# Fitting an antibody to a Streptomyces phosphopantetheine-binding protein

This site asks a binder to cover exposed leucines and phenylalanines while accommodating the acidic side chains around them. Burying hydrocarbon is favorable, but taking water away from a carboxylate is costly unless a polar partner replaces it. The target is a phosphopantetheine-binding protein from Streptomyces, possibly a single domain of it, and the binder is an antibody Fv.

Target: MSPEAQQDAEHPGGADRPPYVAPRTPAEQQVADVWSALLNVERVGAHDDFFGLSGTSLLLLRLSARLEAASGSPVDLAKLFEATTVEAQALLIGRQQPEPDGPKLVRRSRPGAESQ

Starting Fv: VH: DVQLQESGPSLVKPSQTLSLTCSVTGDSITSGRWSWIRKFPGNRLEYMGYVGPYGFTAYNPSLKSRISITRDTSKNQYYLDLNSVTTEDTATYYCANILRGYWGQGTLVTVSA VL: DIVLTQSPATLSVTPGNSVSLSCRASQSVYIFLHWYQQKSHESPRLLIKYATTLHSGIPSRFSGSGSGTDFTLSINSVETEDFGMYFCQQIFSQSMTFGGGTKLEIK

In silico complex, binder last:
Amino acid sequence: MSPEAQQDAEHPGGADRPPYVAPRTPAEQQVADVWSALLNVERVGAHDDFFGLSGTSLLLLRLSARLEAASGSPVDLAKLFEATTVEAQALLIGRQQPEPDGPKLVRRSRPGAESQ
Amino acid sequence: DVQLQESGPSLVKPSQTLSLTCSVTGDSITSGRWSWIRKFPGNRLEYMGYVGPYGFTAYNPSLKSRISITRDTSKNQYYLDLNSVTTEDTATYYCANILRGYWGQGTLVTVSA
Amino acid sequence: DIVLTQSPATLSVTPGNSVSLSCRASQSVYIFLHWYQQKSHESPRLLIKYATTLHSGIPSRFSGSGSGTDFTLSINSVETEDFGMYFCQQIFSQSMTFGGGTKLEIK
């Protein structure tokens, strides 16, 4: 089944969904999986917008709780509200944990994970 | 320092399209929500809409049939087009990133025959 | 659409006194409410975000409280530079509605 064609049909009024980019890091995949469950969307891309997939501020509260449970650390709701893409939320979750020894660039080996 | 500056015509005739540019310096428009807000005579503020990462847009439902917000990331600019204006669209127009607290100085646009 | 009702419409105060400004939402917006100050011929200035969080660079005499439908902006020991318009804005729904404003003026 082609999820791209179904997403266009299942996203009324939102004509500007970005081209699909598969989650590129474990953090992006984790965020995408939580979005898929909360929003009932089968294929969530790294550049998708939470509100563009019919997310609401109320669902964002549920999202923060699930991300806290999965990561074991508090998630700043105000920052999560500002980080509206899978990519941005994945970066936010990674930044809330202590940095390990070593260069940061090693942790961003895939394209798009290097956003700054 | 982040600066936002509105530019465009100060006078537009009824039935025409009002077109404004916001030039952003000191921050990239590739992330965050970049909005248009207007203030009518009598101190009433109206949120118009935003353009977000990767070009997603969200508009105030009251304007949805007339508004378009677009961007050019190579120029670090975003734009407002408001179609079919009437004298009731006379207002001071602001570009803003409301979540980060950035506002332009505002530009008065008068719609008059 | 979510309507925000600000009261009072005008508040006269002697500098040095403290004041509270009310914003009431027609339905719950949870914590998704911002407060702004706007002086004549200036752009809005973000004061409080998410009901209670003081924005960077804003004096500590400003504070916000409330959640759900009832919100308060408090100014302890009003200073002369504080006179002007104050607006609340909900950022819960896509309309991101502003309140009608409260004018704070010298008594």
């Amino acid at each position: 089944m082609s999820p791209e064609a179904q997403q266009d049909a299942e996203h009324p009024g939102g004509a500007d969904r970005p081209p699909y980019v598969a989650p590129r890091t474990p953090a992006e995949q984790q965020v995408a999986d939580v979005w898929s469950a909360l929003l009932n969307v089968e294929r969530v891309g790294a550049h998708d917008d939470f509100f563009g997939l019919s997310g609401t501020s109320l669902l964002l509260l549920r999202l923060s709780a699930r991300l806290e449970a999965a990561s074991g650390s508090p998630v700043d709701l105000a920052k999560l509200f500002e980080a509206t893409t899978v990519e941005a939320q994945a970066l936010l979750i990674g930044r809330q944990q202590p940095e390990p020894d070593g260069p940061k660039l090693v942790r961003r080996s895939r394209p798009g994970a290097e956003s700054q | 320092d982040v600066q936002l500056q509105e530019s465009g015509p100060s006078l537009v005739k009824p039935s025409q399209t009002l077109s404004l540019t916001c030039s952003v310096t000191g921050d990239s428009i590739t992330s965050g929500r970049w909005s248009w807000i207007r203030k009518f005579p009598g101190n009433r503020l109206e949120y118009m809409g935003y353009v977000g990462p990767y070009g997603f847009t969200a508009y105030n439902p009251s304007l949805k049939s007339r508004i378009s917000i677009t961007r050019d990331t190579s120029k670090n600019q975003y734009y407002l087009d408001l179609n079919s204006v009437t004298t009731e669209d006379t207002a001071t127009y602001y570009c803003a990133n409301i979540l980060r607290g950035y506002w332009g100085q505002g530009t008065l646009v008068t719609v008059s025959a | 659409d979510i309507v925000l009702t600000q009261s009072p419409a005008t508040l006269s105060v002697t500098p040095g006194n403290s004041v509270s400004l009310s914003c009431r939402a027609s339905q719950s917006v949870y914590i998704f409410l911002h407060w702004y100050q706007q002086k004549s011929h200036e752009s809005p200035r973000l004061l409080i975000k998410y009901a209670t969080t003081l924005h960077s660079g804003i004096p500590s005499r400003f504070s916000g409280s409330g959640s759900g439908t009832d919100f308060t902006l408090s100014i302890n020991s009003v200073e002369t530079e504080d006179f002007g318009m104050y607006f609340c804005q909900q950022i819960f729904s896509q309309s991101m509605t502003f309140g009608g404003g409260t004018k704070l003026e010298i008594k």

All structures here are computed, and each mutation's effect is deduced from how a predictive model rates the interface, with nothing measured. Numbering runs sequentially along each chain rather than following an antibody scheme. Antibody residues are labelled VH or VL, and residues without a chain label belong to the target. Each round mutates the incumbent, the best design so far, and is judged against it.

## Round 1: VH Arg33Tyr

VH Arg33, in CDR-H1, lies against the target's Phe51 and Phe81. Replacing it with tyrosine is predicted to be strongly deleterious. The model cannot place the mutant reliably, so there are no new contacts to interpret. Arginine's flexible stem and flat cationic tip may suit these rings better than a rigid aromatic does.

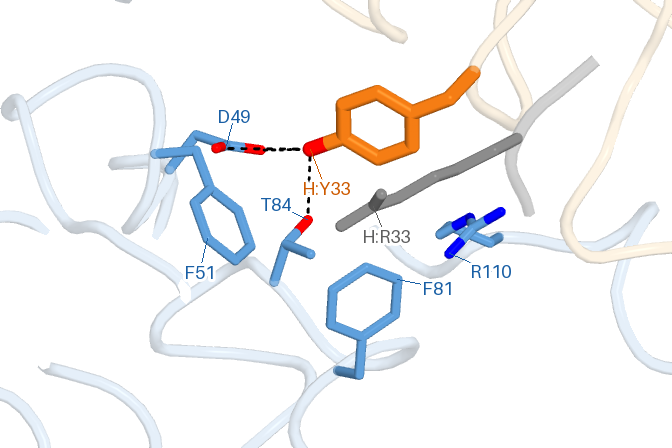
VH Arg33Tyr near Phe51 and Phe81, with the old side chain gray, the new one orange and target residues blue. Each close-up shows one of several predicted models, with close polar atoms joined by dashes; some don't hold up in repeat predictions, and the text doesn't count them.

## Round 2: VL Ile31Phe

In CDR-L1, VL Ile31 contacts Leu77. Phenylalanine here is also predicted to be strongly deleterious, and the binding arrangement becomes uncertain. Both side chains are hydrophobic, so the ring's size or shape is the likelier problem.

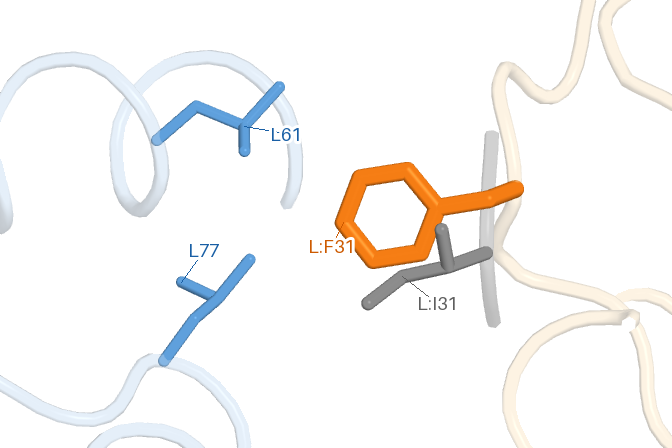
VL Ile31Phe with target Leu61 and Leu77.

## Round 3: VL Phe32Gly

Neighboring VL Phe32 spans Ser57, Leu77 and Phe81. The prediction for glycine is strongly deleterious. No dependable pose emerges, plausibly because deleting the ring leaves a cavity over the hydrophobic patch. The starting design remains the incumbent.

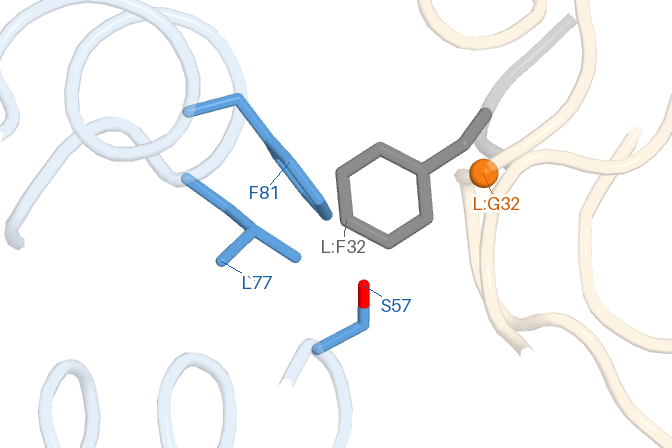
VL Phe32Gly with target Ser57, Leu77 and Phe81.

## Round 4: VH Pro53Arg and VL Phe32Trp

VH Pro53, in CDR-H2, rests on Thr85, while VL Phe32 covers Ser57, Leu77 and Phe81. Enlarging both is predicted to be deleterious.

The tryptophan keeps the old contacts and adds Leu60, whereas the arginine only grazes Thr85 and Glu87. Elsewhere, hydrogen bonds form from VL Tyr50 to Glu82 and from the VL Ile91 backbone to Ser57, but VH Arg100 loses its salt bridge with Glu82. Either mutation could be responsible.

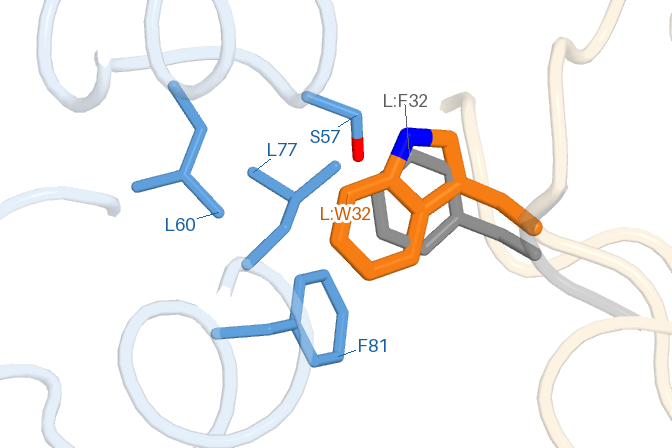
VL Phe32Trp with target Ser57, Leu60, Leu77 and Phe81.

## Round 5: VH Tyr54Asn

VH Tyr54 packs against His47 and Thr85 and hydrogen-bonds to His47 and Glu87. Asparagine is predicted to be neutral, leaving the incumbent in place. The Fv shifts, taking VH Pro53 off Thr85, and the asparagine finds Pro18 and a hydrogen bond to the His47 backbone. One set of contacts apparently substitutes for another.

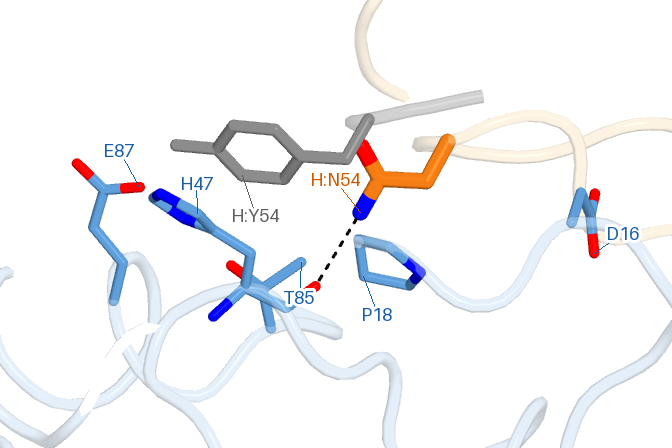
VH Tyr54Asn with target Asp16, Pro18, His47, Thr85 and Glu87.

## Round 6: VH Ala58Ile and VL Thr53Asn

Neither VH Ala58 in CDR-H2 nor VL Thr53 in CDR-L2 touches the target consistently. Together, these mutations are predicted to be beneficial, and both enter the incumbent. The isoleucine just brushes Phe51 and the asparagine finds no regular partner, so the contacts neither explain the gain nor show which mutation supplies it.

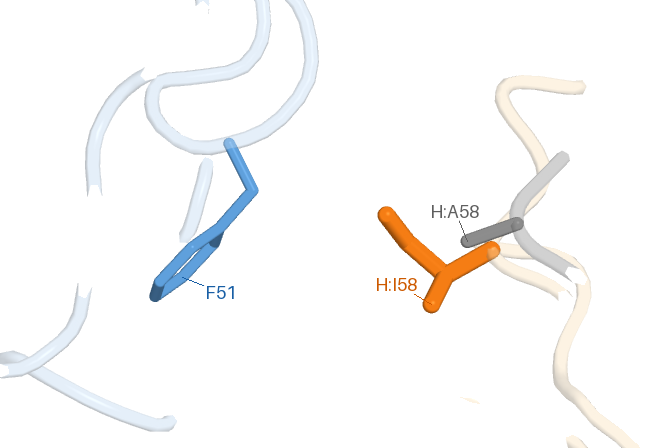
VH Ala58Ile with target Phe51.

## Round 7: VH Pro53Ile and VL Phe92Leu

VH Pro53 sits on Thr85. VL Phe92, in CDR-L3, contacts Ser57 and Leu58, with a backbone hydrogen bond to Ser57. The pair of mutations is predicted to be strongly deleterious.

The leucine retains the packing but not the bond, although the VL Ile91 backbone now bonds to Ser57. In a shifted pose, the new isoleucine meets Asp49, VH Arg33 loses a hydrogen bond to the Phe81 backbone, and VH Tyr54 leaves its His47 bond and Thr85 for Pro18. Removing proline's backbone constraint may unsettle CDR-H2, though this round cannot separate the mutations.

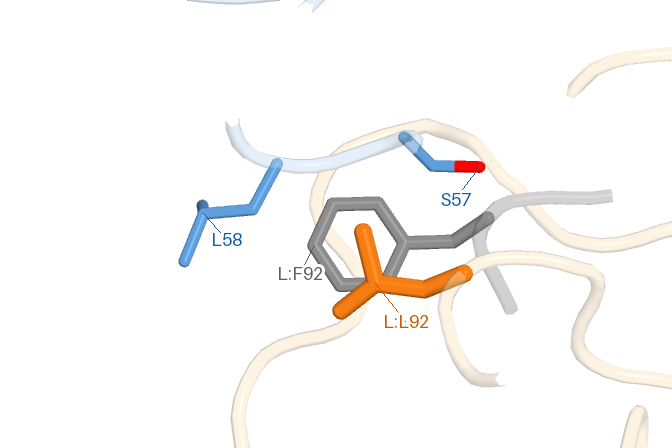
VL Phe92Leu with target Ser57 and Leu58.

## Round 8: VH Phe56Tyr and VL Tyr50Lys

VH Phe56, in CDR-H2, covers Asp49, Phe51 and Gly52, and VL Tyr50, in CDR-L2, covers Ala78 and Phe81. The double mutant is predicted to be deleterious.

Lysine preserves that packing and forms a salt bridge with Glu82. However, the pose moves, the new tyrosine contacts Ser54 instead, and VH Arg33 loses both its packing and its hydrogen bond with Phe81. Those losses may outweigh the added charge pair.

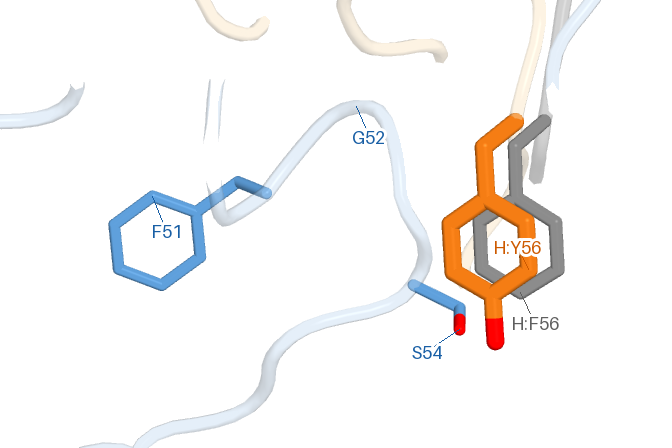
VH Phe56Tyr with target Phe51, Gly52 and Ser54, the old binder overlaid on the new pose.

## Round 9: VH Phe56Val

This time VH Phe56, still on Asp49, Phe51 and Gly52, changes alone. Valine is predicted to be beneficial and joins the incumbent.

It touches only Gly52, but the Fv repositions. VH Pro53 moves from Thr85 to Asp49, VH Tyr54 gives up its His47 bond and reaches Asp16 and Arg17, and VH Arg33 releases the Phe81 backbone. A smaller side chain probably lets CDR-H2 settle against these target loops, so a residue can help while touching less.

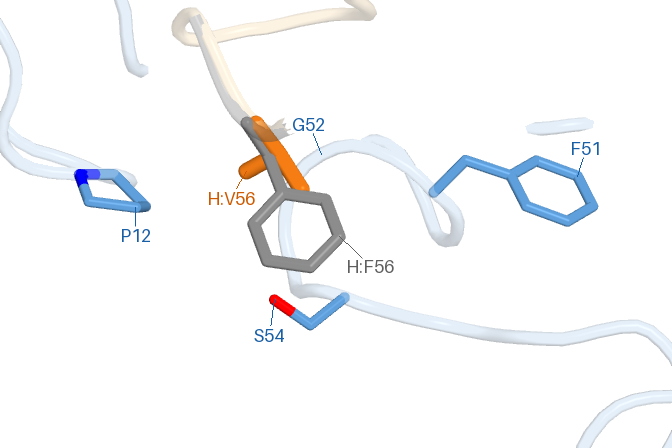
VH Phe56Val with target Phe51, Gly52 and Ser54, the old binder overlaid on the new pose.

## Round 10: VL Phe32Tyr and VL Tyr50Ile

VL Phe32 contacts Ser57, Leu77 and Phe81. VL Tyr50 now lies along Ala78, Phe81 and Glu82, hydrogen-bonding to the last. A deleterious effect is predicted for the two mutations together.

The new tyrosine adds hydrogen bonds to the backbone of Ser57 and Leu61, but isoleucine abandons Glu82. As the pose shifts, VL Ile31 loses Ala78 and VL Phe92 loses Ser57. Depriving the carboxylate of a partner is one plausible cost, and accommodating the new hydroxyl is another.

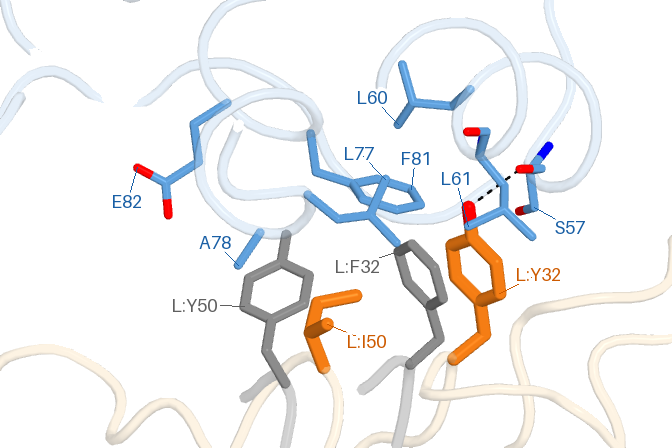
VL Phe32Tyr and VL Tyr50Ile with target Ser57, Leu61, Leu77, Ala78, Phe81 and Glu82.

## Round 11: VH Leu99Asn

In CDR-H3, VH Leu99 leans on Phe81. The change to asparagine is predicted to be beneficial and is carried forward. Similar in size to leucine, it keeps the Phe81 contact and adds a hydrogen bond to Glu82. An amide seems well matched to this boundary between a ring and a carboxylate.

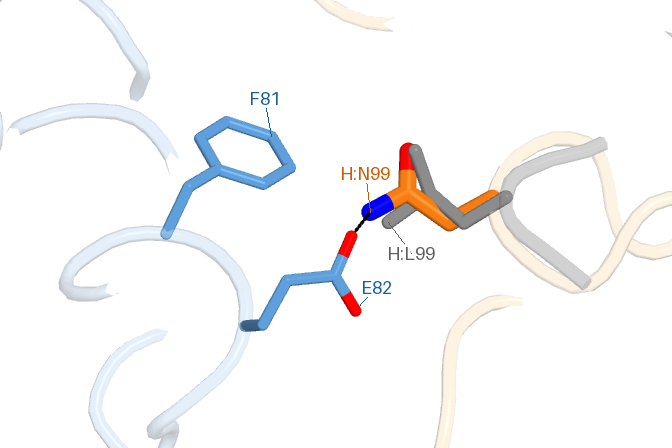
VH Leu99Asn with target Phe81 and Glu82.

## Round 12: VL Tyr30Leu

VL Tyr30, in CDR-L1, rests against Leu61. Leucine is predicted to be deleterious. It touches the same residue, so the contacts offer no clear explanation, though a broad ring may cover Leu61 more fully.

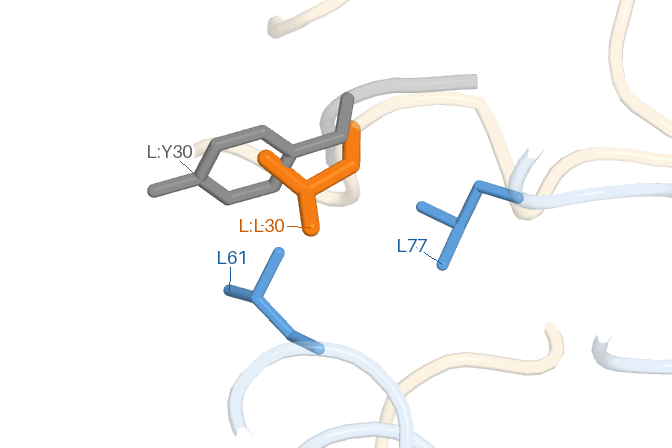
VL Tyr30Leu with target Leu61 and Leu77.

## Round 13: VL Tyr50Lys and VL Phe92Leu

VL Tyr50 contacts Ala78 and Phe81 and bonds to Glu82, while VL Phe92 contacts Ser57 and Leu58. The combination is predicted to be neutral and is not adopted.

Both replacements keep their packing, and lysine turns the Glu82 hydrogen bond into a salt bridge, although VH Arg33 slips off Phe81. This tolerance casts suspicion on the VH mutations in rounds 7 and 8, but the incumbent has since changed, and opposing effects could cancel here.

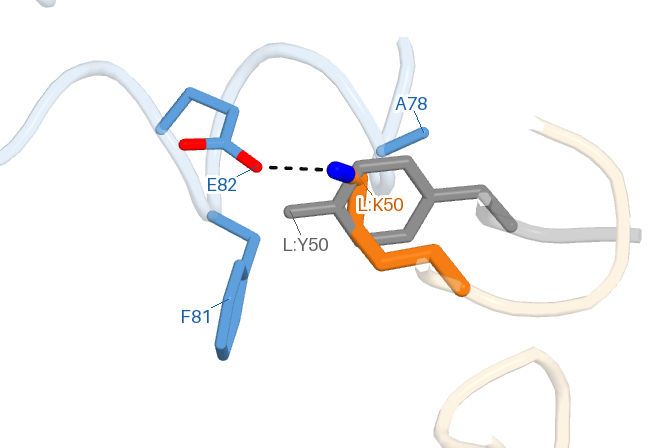
VL Tyr50Lys with target Ala78, Phe81 and Glu82.

## Round 14: VH Pro53Tyr

VH Pro53 now nestles against Asp49 and Gly52. Tyrosine is predicted to be strongly deleterious. The pose changes, putting the ring on Thr85 and Ala88, while VH Tyr54 leaves Asp16, Arg17 and Pro18 to bond with His47 and Glu87 again. The bulky ring seems to undo the seating gained in round 9.

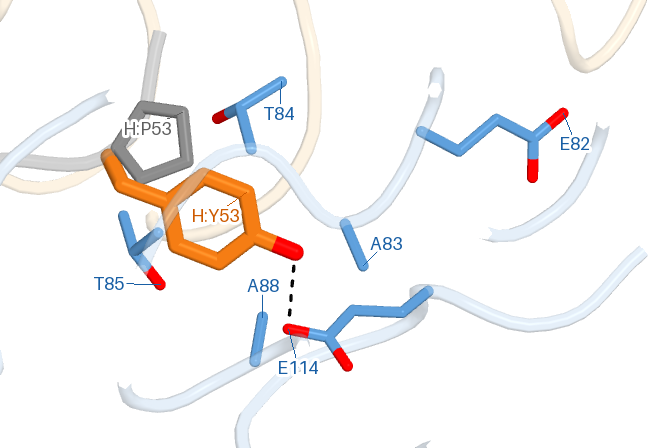
VH Pro53Tyr with target Thr85 and Ala88, the old binder overlaid on the new pose.

## Round 15: VH Pro53Arg and VH Tyr54Glu

Beside VH Pro53 on Asp49 and Gly52, VH Tyr54 touches those same residues plus Gly13, Asp16, Arg17, Pro18 and Leu53, and bonds to the Asp49 backbone. Mutating both is predicted to be strongly deleterious.

Arginine moves to Thr85, and glutamate retains only Pro18. Lost packing and repulsion from the nearby aspartates could both contribute. The neutral asparagine of round 5 is a limited guide, since it replaced a tyrosine seated differently.

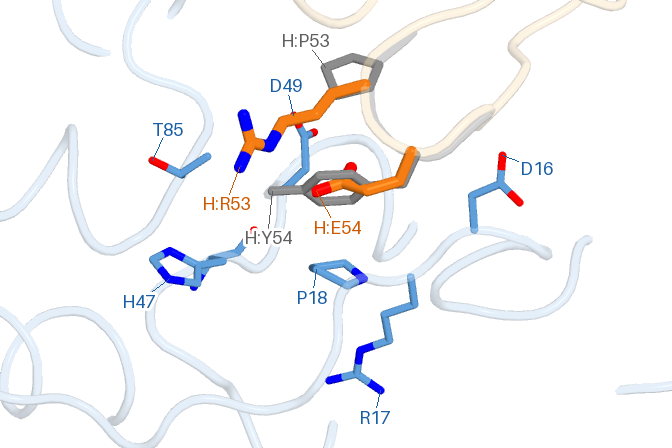
VH Pro53Arg and VH Tyr54Glu with target Asp16, Pro18, Asp49 and Thr85, the old binder overlaid on the new pose.

## Round 16: VH Tyr50Phe and VL Phe32Gly

VH Tyr50, in CDR-H2, only skims Phe51 and Gly55, whereas VL Phe32 packs against Ser57, Leu77 and Phe81. Trimming both is predicted to be strongly deleterious. Neither replacement holds a contact, and VH Arg33 loses Phe81. Given round 3, the glycine could account for this alone.

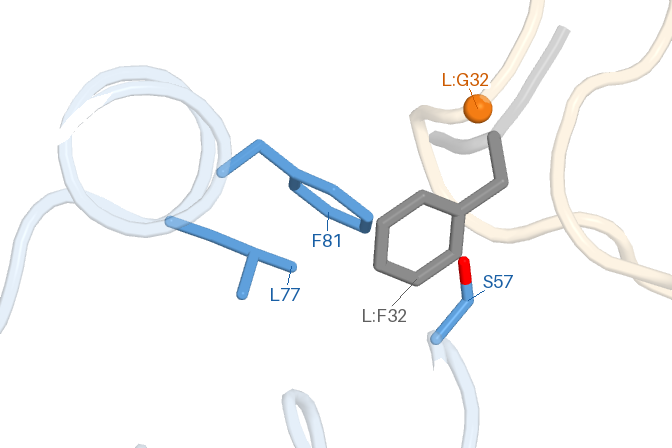
VL Phe32Gly with target Ser57, Leu77 and Phe81.

## Round 17: VH Arg33His

VH Arg33 reaches both Phe51 and Phe81. For histidine, the prediction is deleterious. It keeps only Phe51, suggesting, alongside round 1, that arginine's reach and perhaps its attraction to aromatic faces are hard to replace with a ring.

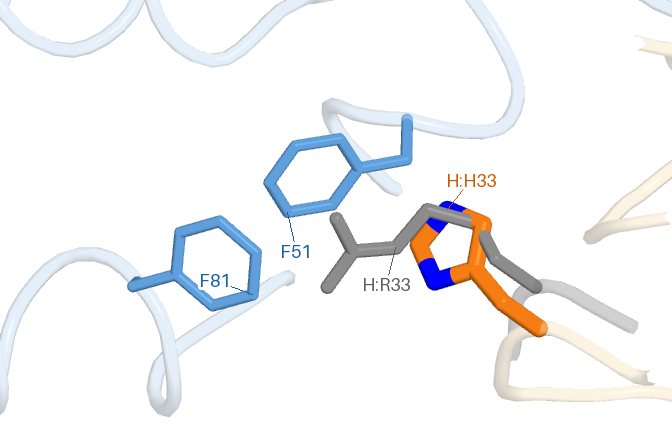
VH Arg33His with target Phe51 and Phe81.

## Round 18: VH Pro53Met

Methionine replaces VH Pro53 at its contact with Asp49 and Gly52. This mutation is predicted to be deleterious. Only the Asp49 contact survives, the pose shifts, and VH Tyr54 loses Leu53. Even a flexible side chain apparently cannot reproduce proline's compact shape and backbone constraint.

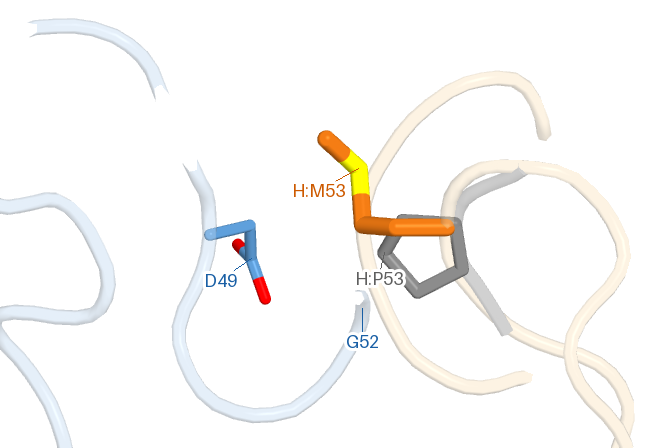
VH Pro53Met with target Asp49 and Gly52, the old binder overlaid on the new pose.

## The final design

The best design is the incumbent from round 11, carrying VH Phe56Val, VH Ala58Ile, VH Leu99Asn and VL Thr53Asn. It is predicted to be far better than the start, with a confidently modelled interface.

Final Fv: VH: DVQLQESGPSLVKPSQTLSLTCSVTGDSITSGRWSWIRKFPGNRLEYMGYVGPYGVTIYNPSLKSRISITRDTSKNQYYLDLNSVTTEDTATYYCANINRGYWGQGTLVTVSA VL: DIVLTQSPATLSVTPGNSVSLSCRASQSVYIFLHWYQQKSHESPRLLIKYATNLHSGIPSRFSGSGSGTDFTLSINSVETEDFGMYFCQQIFSQSMTFGGGTKLEIK

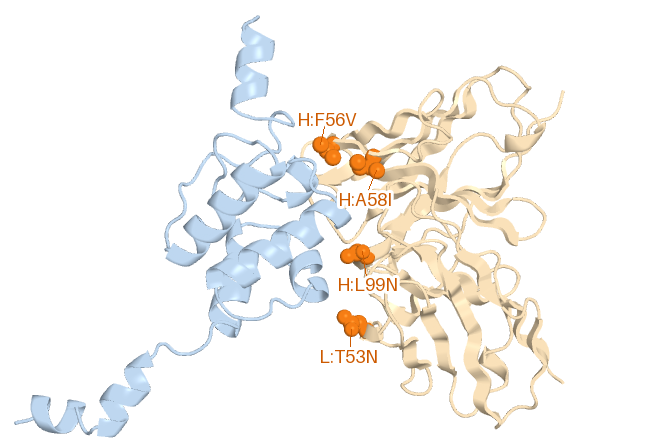
The final complex, with the target pale blue, the binder pale orange and side chains that differ from the start as orange spheres.

## What this target wants

The predictions favor close hydrophobic coverage of Leu58, Leu61, Leu77 and Phe81. That means phenylalanine at VL 32, an aromatic at VL 30 and a compact aliphatic at VL 31, supported by VL Ile91 and VL Phe92, the latter possibly replaceable by leucine. Arginine at VH 33 bridges Phe51 and Phe81.

At the acidic rim they favor polar partners. Glu82 receives hydrogen bonds from VH Asn99 and VL Tyr50, where lysine may also serve. Framework residues add modelled salt bridges, VL Lys49 to Glu82 and VH Arg71 to Asp16, though neither was mutated.

In CDR-H2 they favor proline at VH 53 and a small side chain at VH 56, which appear to let VH Tyr54 spread across the loops around Asp16 and Asp49. They argue against larger residues at VH 53, rings at VH 33 or VL 31, and removing the ring at VL 32. On less direct evidence, they also discourage an acid at VH 54 and a purely hydrophobic residue at VL 50.